# Edits to a minibinder against a bacterial RiboL-PSP-HEPN domain-containing protein

The binder, a 64-residue miniprotein, covered a largely helical surface of a bacterial RiboL-PSP-HEPN domain-containing protein, where aromatic and aliphatic side chains lie among charged ones. All structures and outcomes described here were computed, and none was measured.

Target sequence: MKKDYSERSDLEKIKSNWNKVNGLYERKEWSTVILRASTSVELSANLVIRNELQNNKNNDSDFVSHLLIWANGIRGKFDKLLIPIFKGSDFEKELKKLNTKAQNINQERNSIAHSGQFKEKSTAEKIIKESQLIIETLIKQYHKDFELKKILEK

Starting binder: MKKRFGAKLEEWAEKIYDENLPALKKDPEKYEKVKSLYEERKKKEPEYDEKFLFGVMIALYFAN

In silico complex, binder last:
Amino acid sequence: MKKDYSERSDLEKIKSNWNKVNGLYERKEWSTVILRASTSVELSANLVIRNELQNNKNNDSDFVSHLLIWANGIRGKFDKLLIPIFKGSDFEKELKKLNTKAQNINQERNSIAHSGQFKEKSTAEKIIKESQLIIETLIKQYHKDFELKKILEK
Amino acid sequence: MKKRFGAKLEEWAEKIYDENLPALKKDPEKYEKVKSLYEERKKKEPEYDEKFLFGVMIALYFAN
Repeated sequence: MKKDYSERSDLEKIKSNWNKVNGLYERKEWSTVILRASTSVELSANLVIRNELQNNKNNDSDFVSHLLIWANGIRGKFDKLLIPIFKGSDFEKELKKLNTKAQNINQERNSIAHSGQFKEKSTAEKIIKESQLIIETLIKQYHKDFELKKILEK
Repeated sequence: MKKRFGAKLEEWAEKIYDENLPALKKDPEKYEKVKSLYEERKKKEPEYDEKFLFGVMIALYFAN
């Protein structure tokens, strides 16, 4: 019997990471904000992929875990898993718009991690906005009332 | 040369392929959708083993 995916632990992890993004933003740690926000985006992608493949498609949980390794990072998870999973669905068009933003987040994260670039407040704020949109849109597929803490004032 | 991603992932994907391909071929609409996904992925990453890649696409599309 395949083990159903319970998302509660991963939802708590997403919210916890988002609280850390808020704290980093308050401390003006712009580059670290981007790194942590990108992690939050990747965790939300993982949650959707596990729900779709384990709960909706009834795949073995160990198989899905190995797929998540194969589809590494934000780019891999969107390109190799999310977009194919929703191909032909009503959500496909919206997901492709989110993918454009996800790739920008991934590029900013990589420039910090691989090139040591320092980032400015405006970039961190853009990444916060894009990350929140992606996370909320993805999670609302399963939890219509899901909201993250609003970090930016206005 | 074909890319390797660990024997366990390959075994699962190949099992999915073997178990589902006969039924899939009897449903032309579903077969063409999975084949379309496979062809798109194959173009982007032609170094992947075909049975593995097709098996993964079945898993992403097919409700078990």

At the start, binder helix 1 (F5, L9, W12, I16) lay over target residues D62, F63, H66, L67 and W70. Helix 2 and the following loop formed salt bridges with the target's D79, K80 and K87. On helix 3, V56 met target L67 and W70, and L60 met target L53, L81 and I85. Edits always refer to the binder. Each variant was made from and compared with the template, the best design up to that point.

1. E45M scored far below the template. In the loop after helix 2, E45 had formed a salt bridge with target K80. Methionine is uncharged and cannot pair with a lysine in this way, which may have contributed, but the variant could not be docked with confidence, so its contacts are unknown.

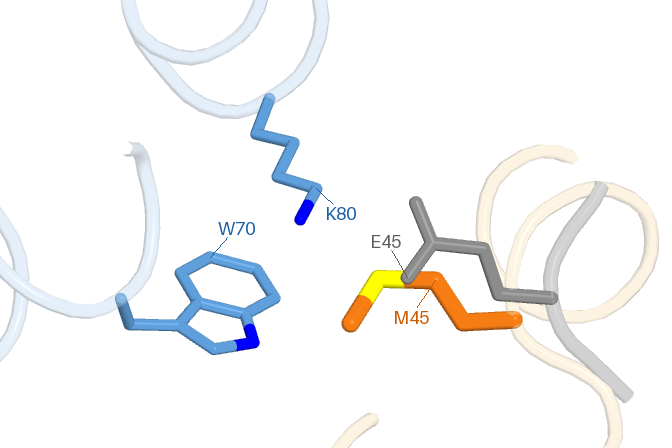
E45M, overlaid on the template's pose, near target W70 and K80, with the old side chain gray, the new one orange and target residues blue. These views use one predicted model apiece and draw its polar contacts as dashes; the description keeps to bonds found in a majority of the models.

2. With A13L and L60Y together, predicted binding was greatly reduced. A13 in helix 1 had only grazed target F63, whereas L60 had nestled among target L53, L81 and I85. Both replacements are bulkier and could have crowded the interface, but no reliable pose emerged, and their effects cannot be separated.

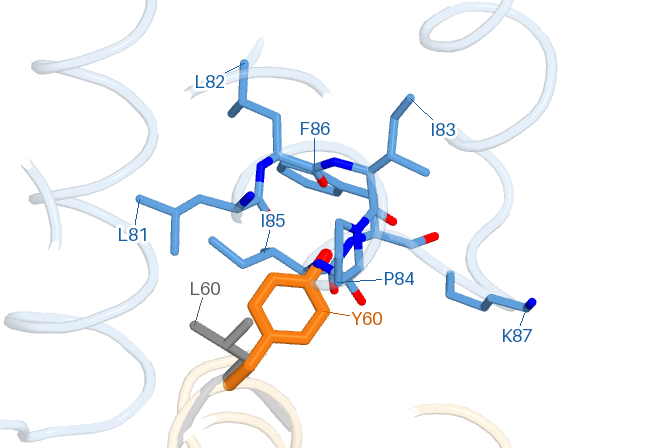
L60Y, overlaid on the template's pose, with target residues L81 through K87.

3. L37F with E45N scored below the template. In helix 2, position 37 exchanged its contact with target P84 for one with K87. The neutral N45 found no stable partner, and binder R41 and K44 lost their salt bridges to target D79. Disruption of this charged cluster is a plausible cause, although either edit could be responsible.

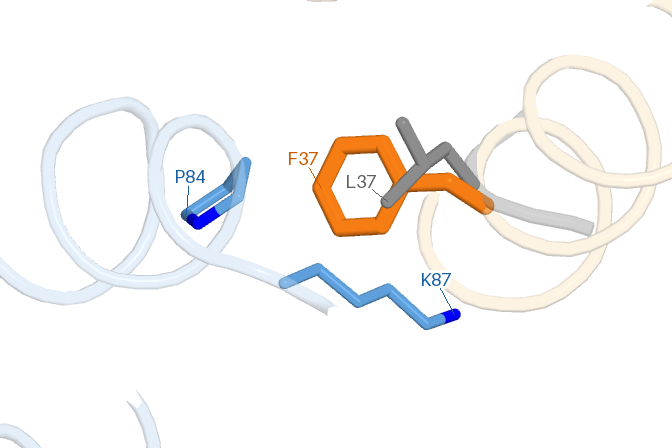
L37F with target P84 and K87.

4. V56A reduced predicted binding sharply. Valine had touched both L67 and W70 of the target, while alanine reached only W70. The binder shifted, bringing its F52 against target F63 and L67 and taking its L9 away from F63, L67 and W70. The valine's bulk therefore seemed to help seat helix 1 as well as helix 3.

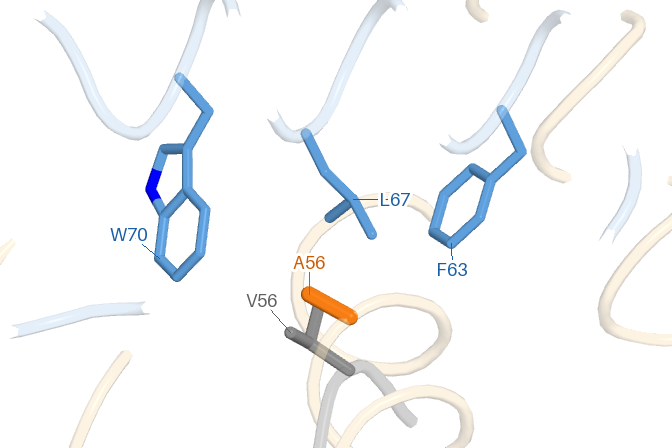
V56A with target F63, L67 and W70.

5. Combining I16L and N64Y left predicted binding essentially unchanged. Leucine, similar in size and character to isoleucine, kept the contact with target F63. At the binder's C-terminus, a backbone hydrogen bond to target K57 gave way to a glancing contact with N58, suggesting that this bond was dispensable.

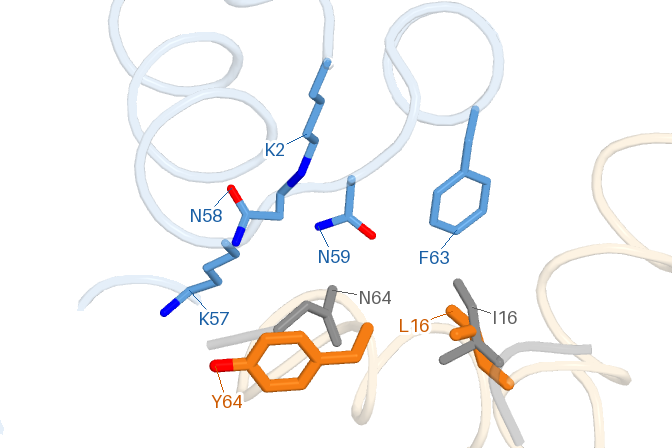
N64Y and I16L with target K57, N58, N59 and F63.

6. A59E fell far below the template. The helix 3 alanine had rested against target F63 and hydrogen-bonded through its backbone to target N59. Glutamate still touched F63 and hydrogen-bonded to N59, so the contacts do not explain the drop. A charged group may be costly to bury in a space suited to alanine.

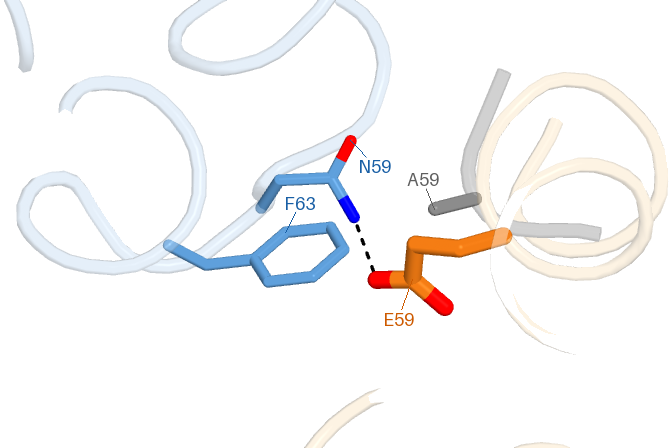
A59E with target N59 and F63.

7. Predicted binding was much reduced by E45F with F62L. F45 lay against target D79 and K80 with no salt bridge, and binder R41 lost its salt bridge to D79 and its packing against both residues. Position 62, in the C-terminal loop, brushed target K57 before and after. The contact changes point toward E45F, though this variant did not isolate it.

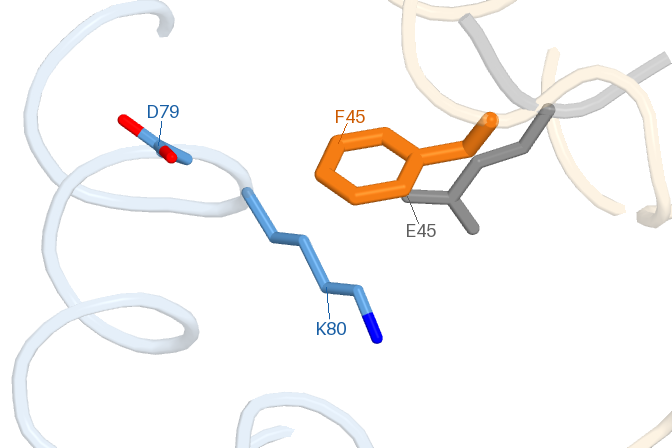
E45F with target D79 and K80.

8. V56W scored far below the template, and no dependable pose was obtained. Tryptophan was probably too large for the space that valine filled beside target L67 and W70. Taken with V56A, this suggested a narrow size tolerance at position 56.

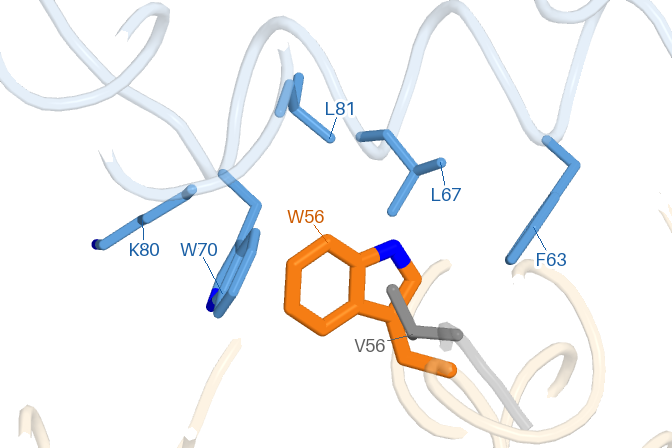
V56W with target F63, L67, W70, K80 and L81.

9. The pair K8S and R41S reduced predicted binding. Position 8 in helix 1 remained at the fringe of target H66. R41 had lain along target D79 and K80, with a salt bridge and a backbone hydrogen bond to D79. The short serine kept none of this, and binder K44 also lost its bridge to D79. New packing of binder E45 against K80 and A63 against K57 apparently did not compensate.

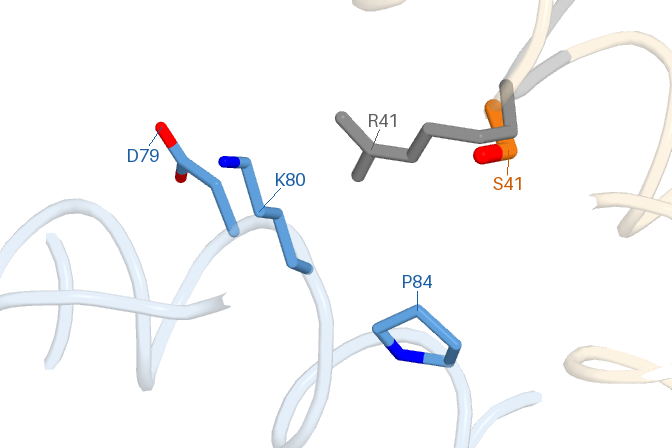
R41S with target D79, K80 and P84.

10. E45L with L60M ranked far below the template and gave no trustworthy pose. The edits removed the charge facing target K80 and placed a longer, more flexible side chain at target L53, L81 and I85. Since E45M alone had been similarly damaging, little can be concluded about L60M.

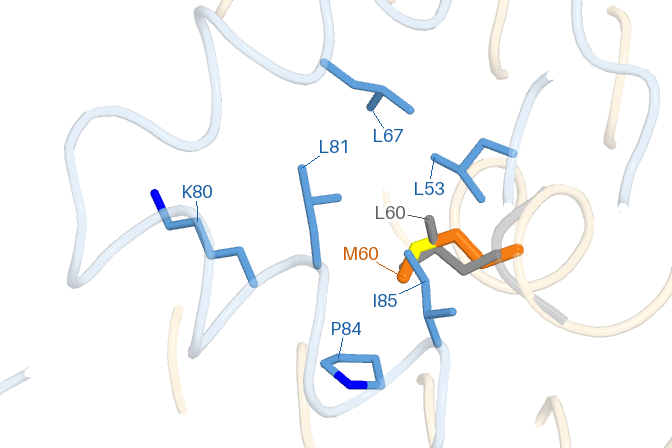
L60M, overlaid on the template's pose, with target L53, L67, K80, L81, P84 and I85.

11. A13P with F62R scored below the template. P13 made fuller contact with target F63, R62 lay against K57 and hydrogen-bonded to N59, and binder F5 gained H66. However, binder L9 lost target F63, L67 and W70. Proline lacks the amide hydrogen that a helix needs and may have distorted helix 1, though it was not tested alone.

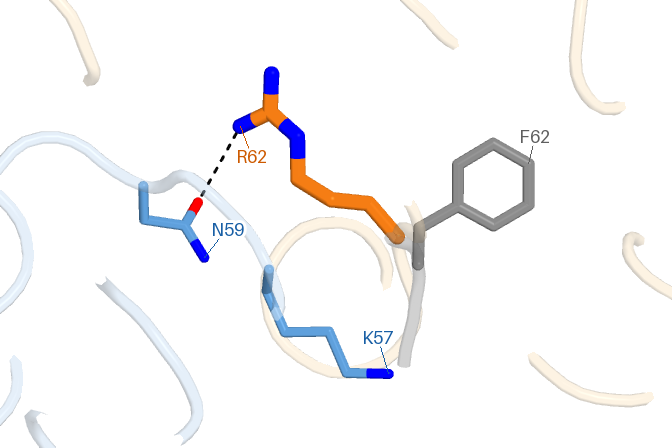
F62R with target K57 and N59.

12. After E40Q, predicted binding was about the same. The helix 2 salt bridge with target K87 faded to a slight contact, while binder K8 settled against target H66 and A63 against K57. Either the bridge contributed little or these gains offset it. The starting design remained the template.

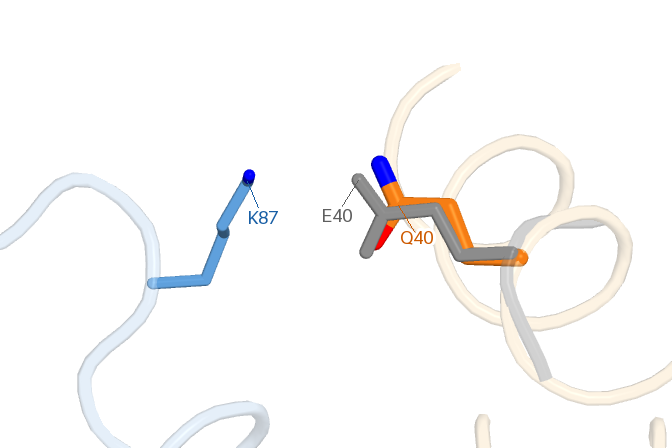
E40Q with target K87.

13. R41M caused a large reduction in predicted binding, and the binder could not be placed with confidence. Methionine retains much of arginine's length but lacks the charged, hydrogen-bonding tip that engaged target D79. Together with the R41S variant, this suggested that the site needs that tip as well as reach.

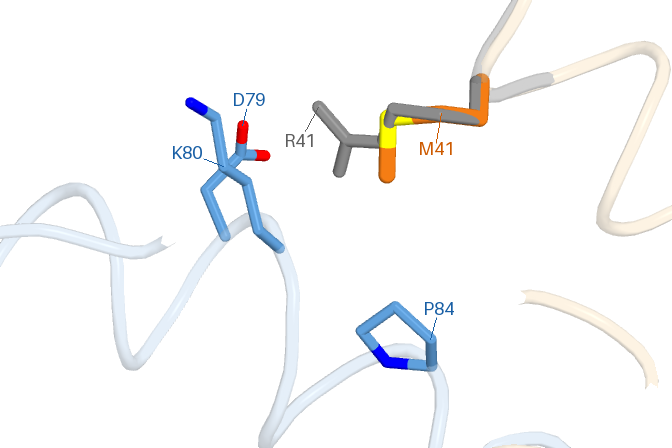
R41M, overlaid on the template's pose, with target D79, K80 and P84.

14. W12K scored above the template. Tryptophan had covered target D62, F63 and H66. Lysine gave up H66 but kept F63 and formed salt bridges with D60 and D62, while binder F5 gained I69 and K8 gained H66. Lysine probably suits this spot because its hydrocarbon stem can lie on the aromatic ring while its amine reaches the acids. This variant became the template.

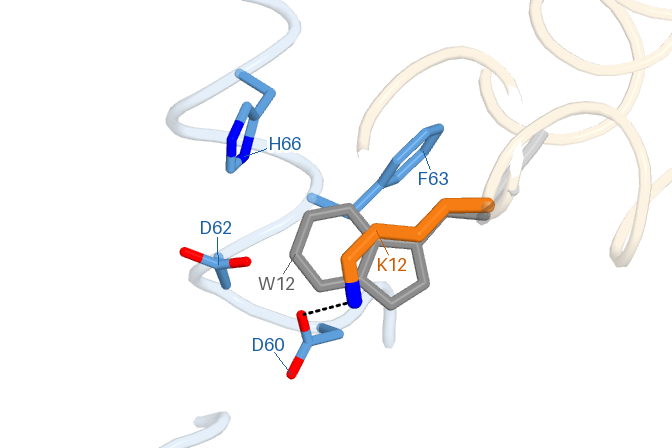
W12K with target D60, D62, F63 and H66.

15. K8A scored level with the new template and was not kept. Alanine preserved the contact with target H66, although binder F5 lost I69. The long lysine side chain seemed to add little here.

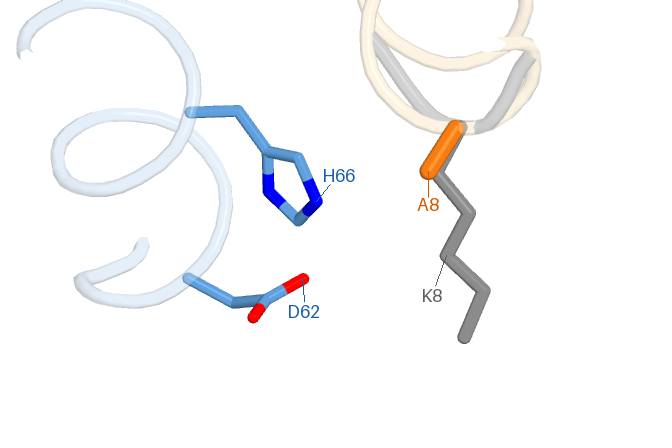
K8A with target D62 and H66.

16. Predicted binding was reduced by I16Y. Isoleucine had sat against target F63, whereas tyrosine left it and only skimmed N59. Since leucine had kept the F63 contact, the position appeared to prefer a medium-sized aliphatic side chain to a larger, polar ring.

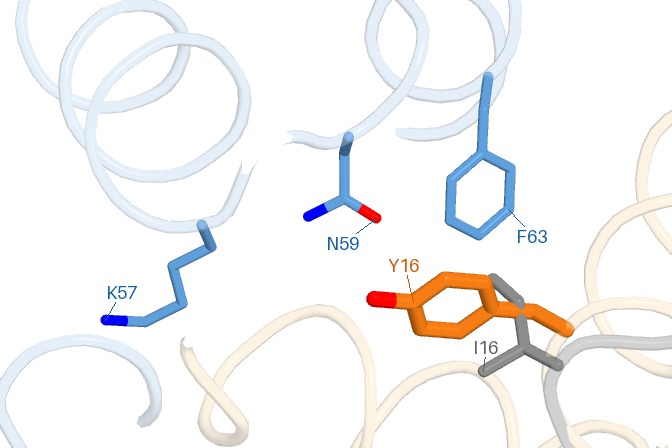
I16Y with target K57, N59 and F63.

17. L37T with Y61Q improved predicted binding. Threonine maintained the contacts that L37 made in this template with target P84 and K87. In helix 3, Y61 had only loosely approached target K57, P84 and K87, whereas Q61 hydrogen-bonded to the P84 backbone. Binder S36 also gained a hydrogen bond to K87. Smaller polar side chains may fit this edge better, but neither edit can be credited alone. Both were carried forward with W12K.

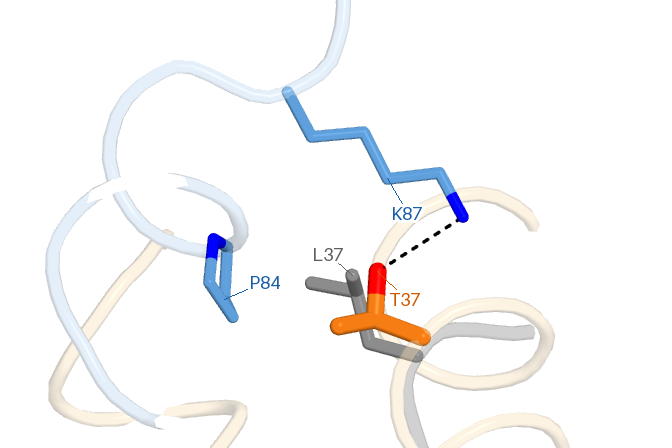
L37T with target P84 and K87.

18. K8D made no appreciable difference to predicted binding, and K8 was retained. In this template, K8 formed a salt bridge with target D62. Aspartate lost it but still touched H66. Tolerance of a reversed charge again suggested a peripheral role for position 8.

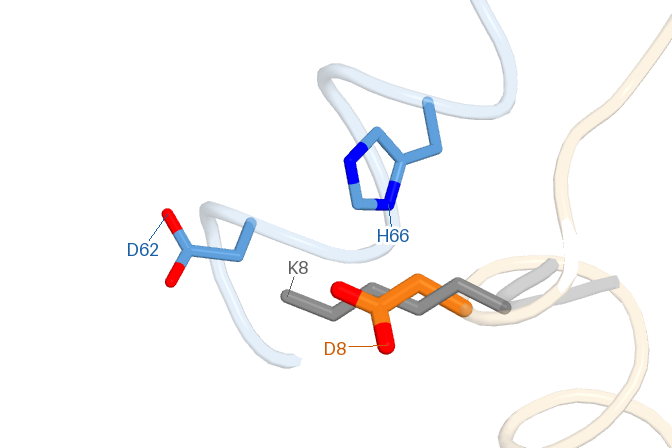
K8D with target D62 and H66.

19. E45D scored about even with the template, which stayed in place. The shorter aspartate lost the salt bridge and scarcely reached target K80. That bridge thus seemed dispensable, at least in this template. Since every variant with a neutral residue here had scored lower, the negative charge itself may matter, perhaps by organizing binder R41 and K44.

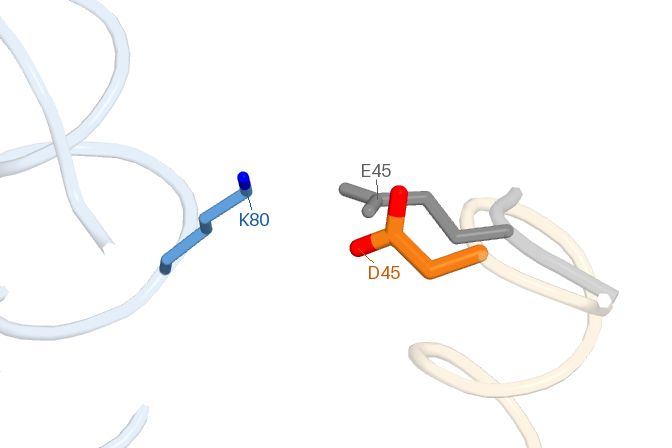
E45D with target K80.

The best design overall carried W12K, L37T and Y61Q. It scored far above the starting binder, and its interface was predicted with confidence.

Final binder: MKKRFGAKLEEKAEKIYDENLPALKKDPEKYEKVKSTYEERKKKEPEYDEKFLFGVMIALQFAN

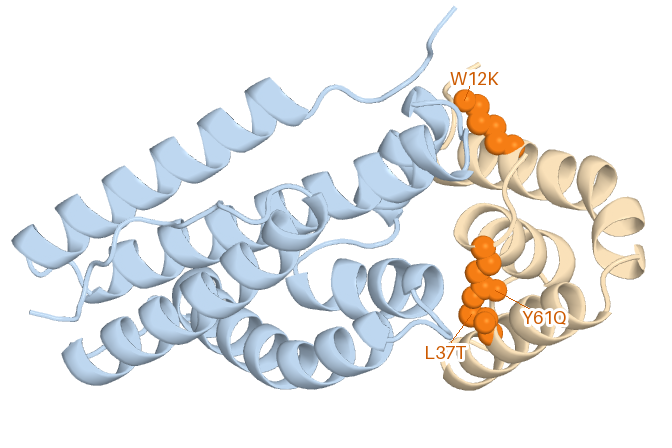
The whole final complex, with the target pale blue, the binder pale orange and side chains that differ from the start as orange spheres.

For this target, the predictions favor a closely fitted nonpolar core with complementary charges around it. Target F63, L67 and W70 are best served by binder L9, a small residue at 59, valine at 56 and isoleucine or leucine at 16. L60 covers target L53, L81 and I85, though it was never edited alone. Around this core, the predictions favor lysine at 12 for target D60 and D62, arginine at 41 for D79, and an acidic residue at 45 near K80. Threonine at 37 and glutamine at 61 are favored as a pair beside P84 and K87, while positions 8, 40 and 64 appear tolerant.

The predictions argue against alanine or tryptophan at 56, glutamate at 59, tyrosine at 16, and neutral residues at 41 or 45. On weaker evidence, they also disfavor proline within helix 1 and any change that pulls L9 away from the target's nonpolar patch.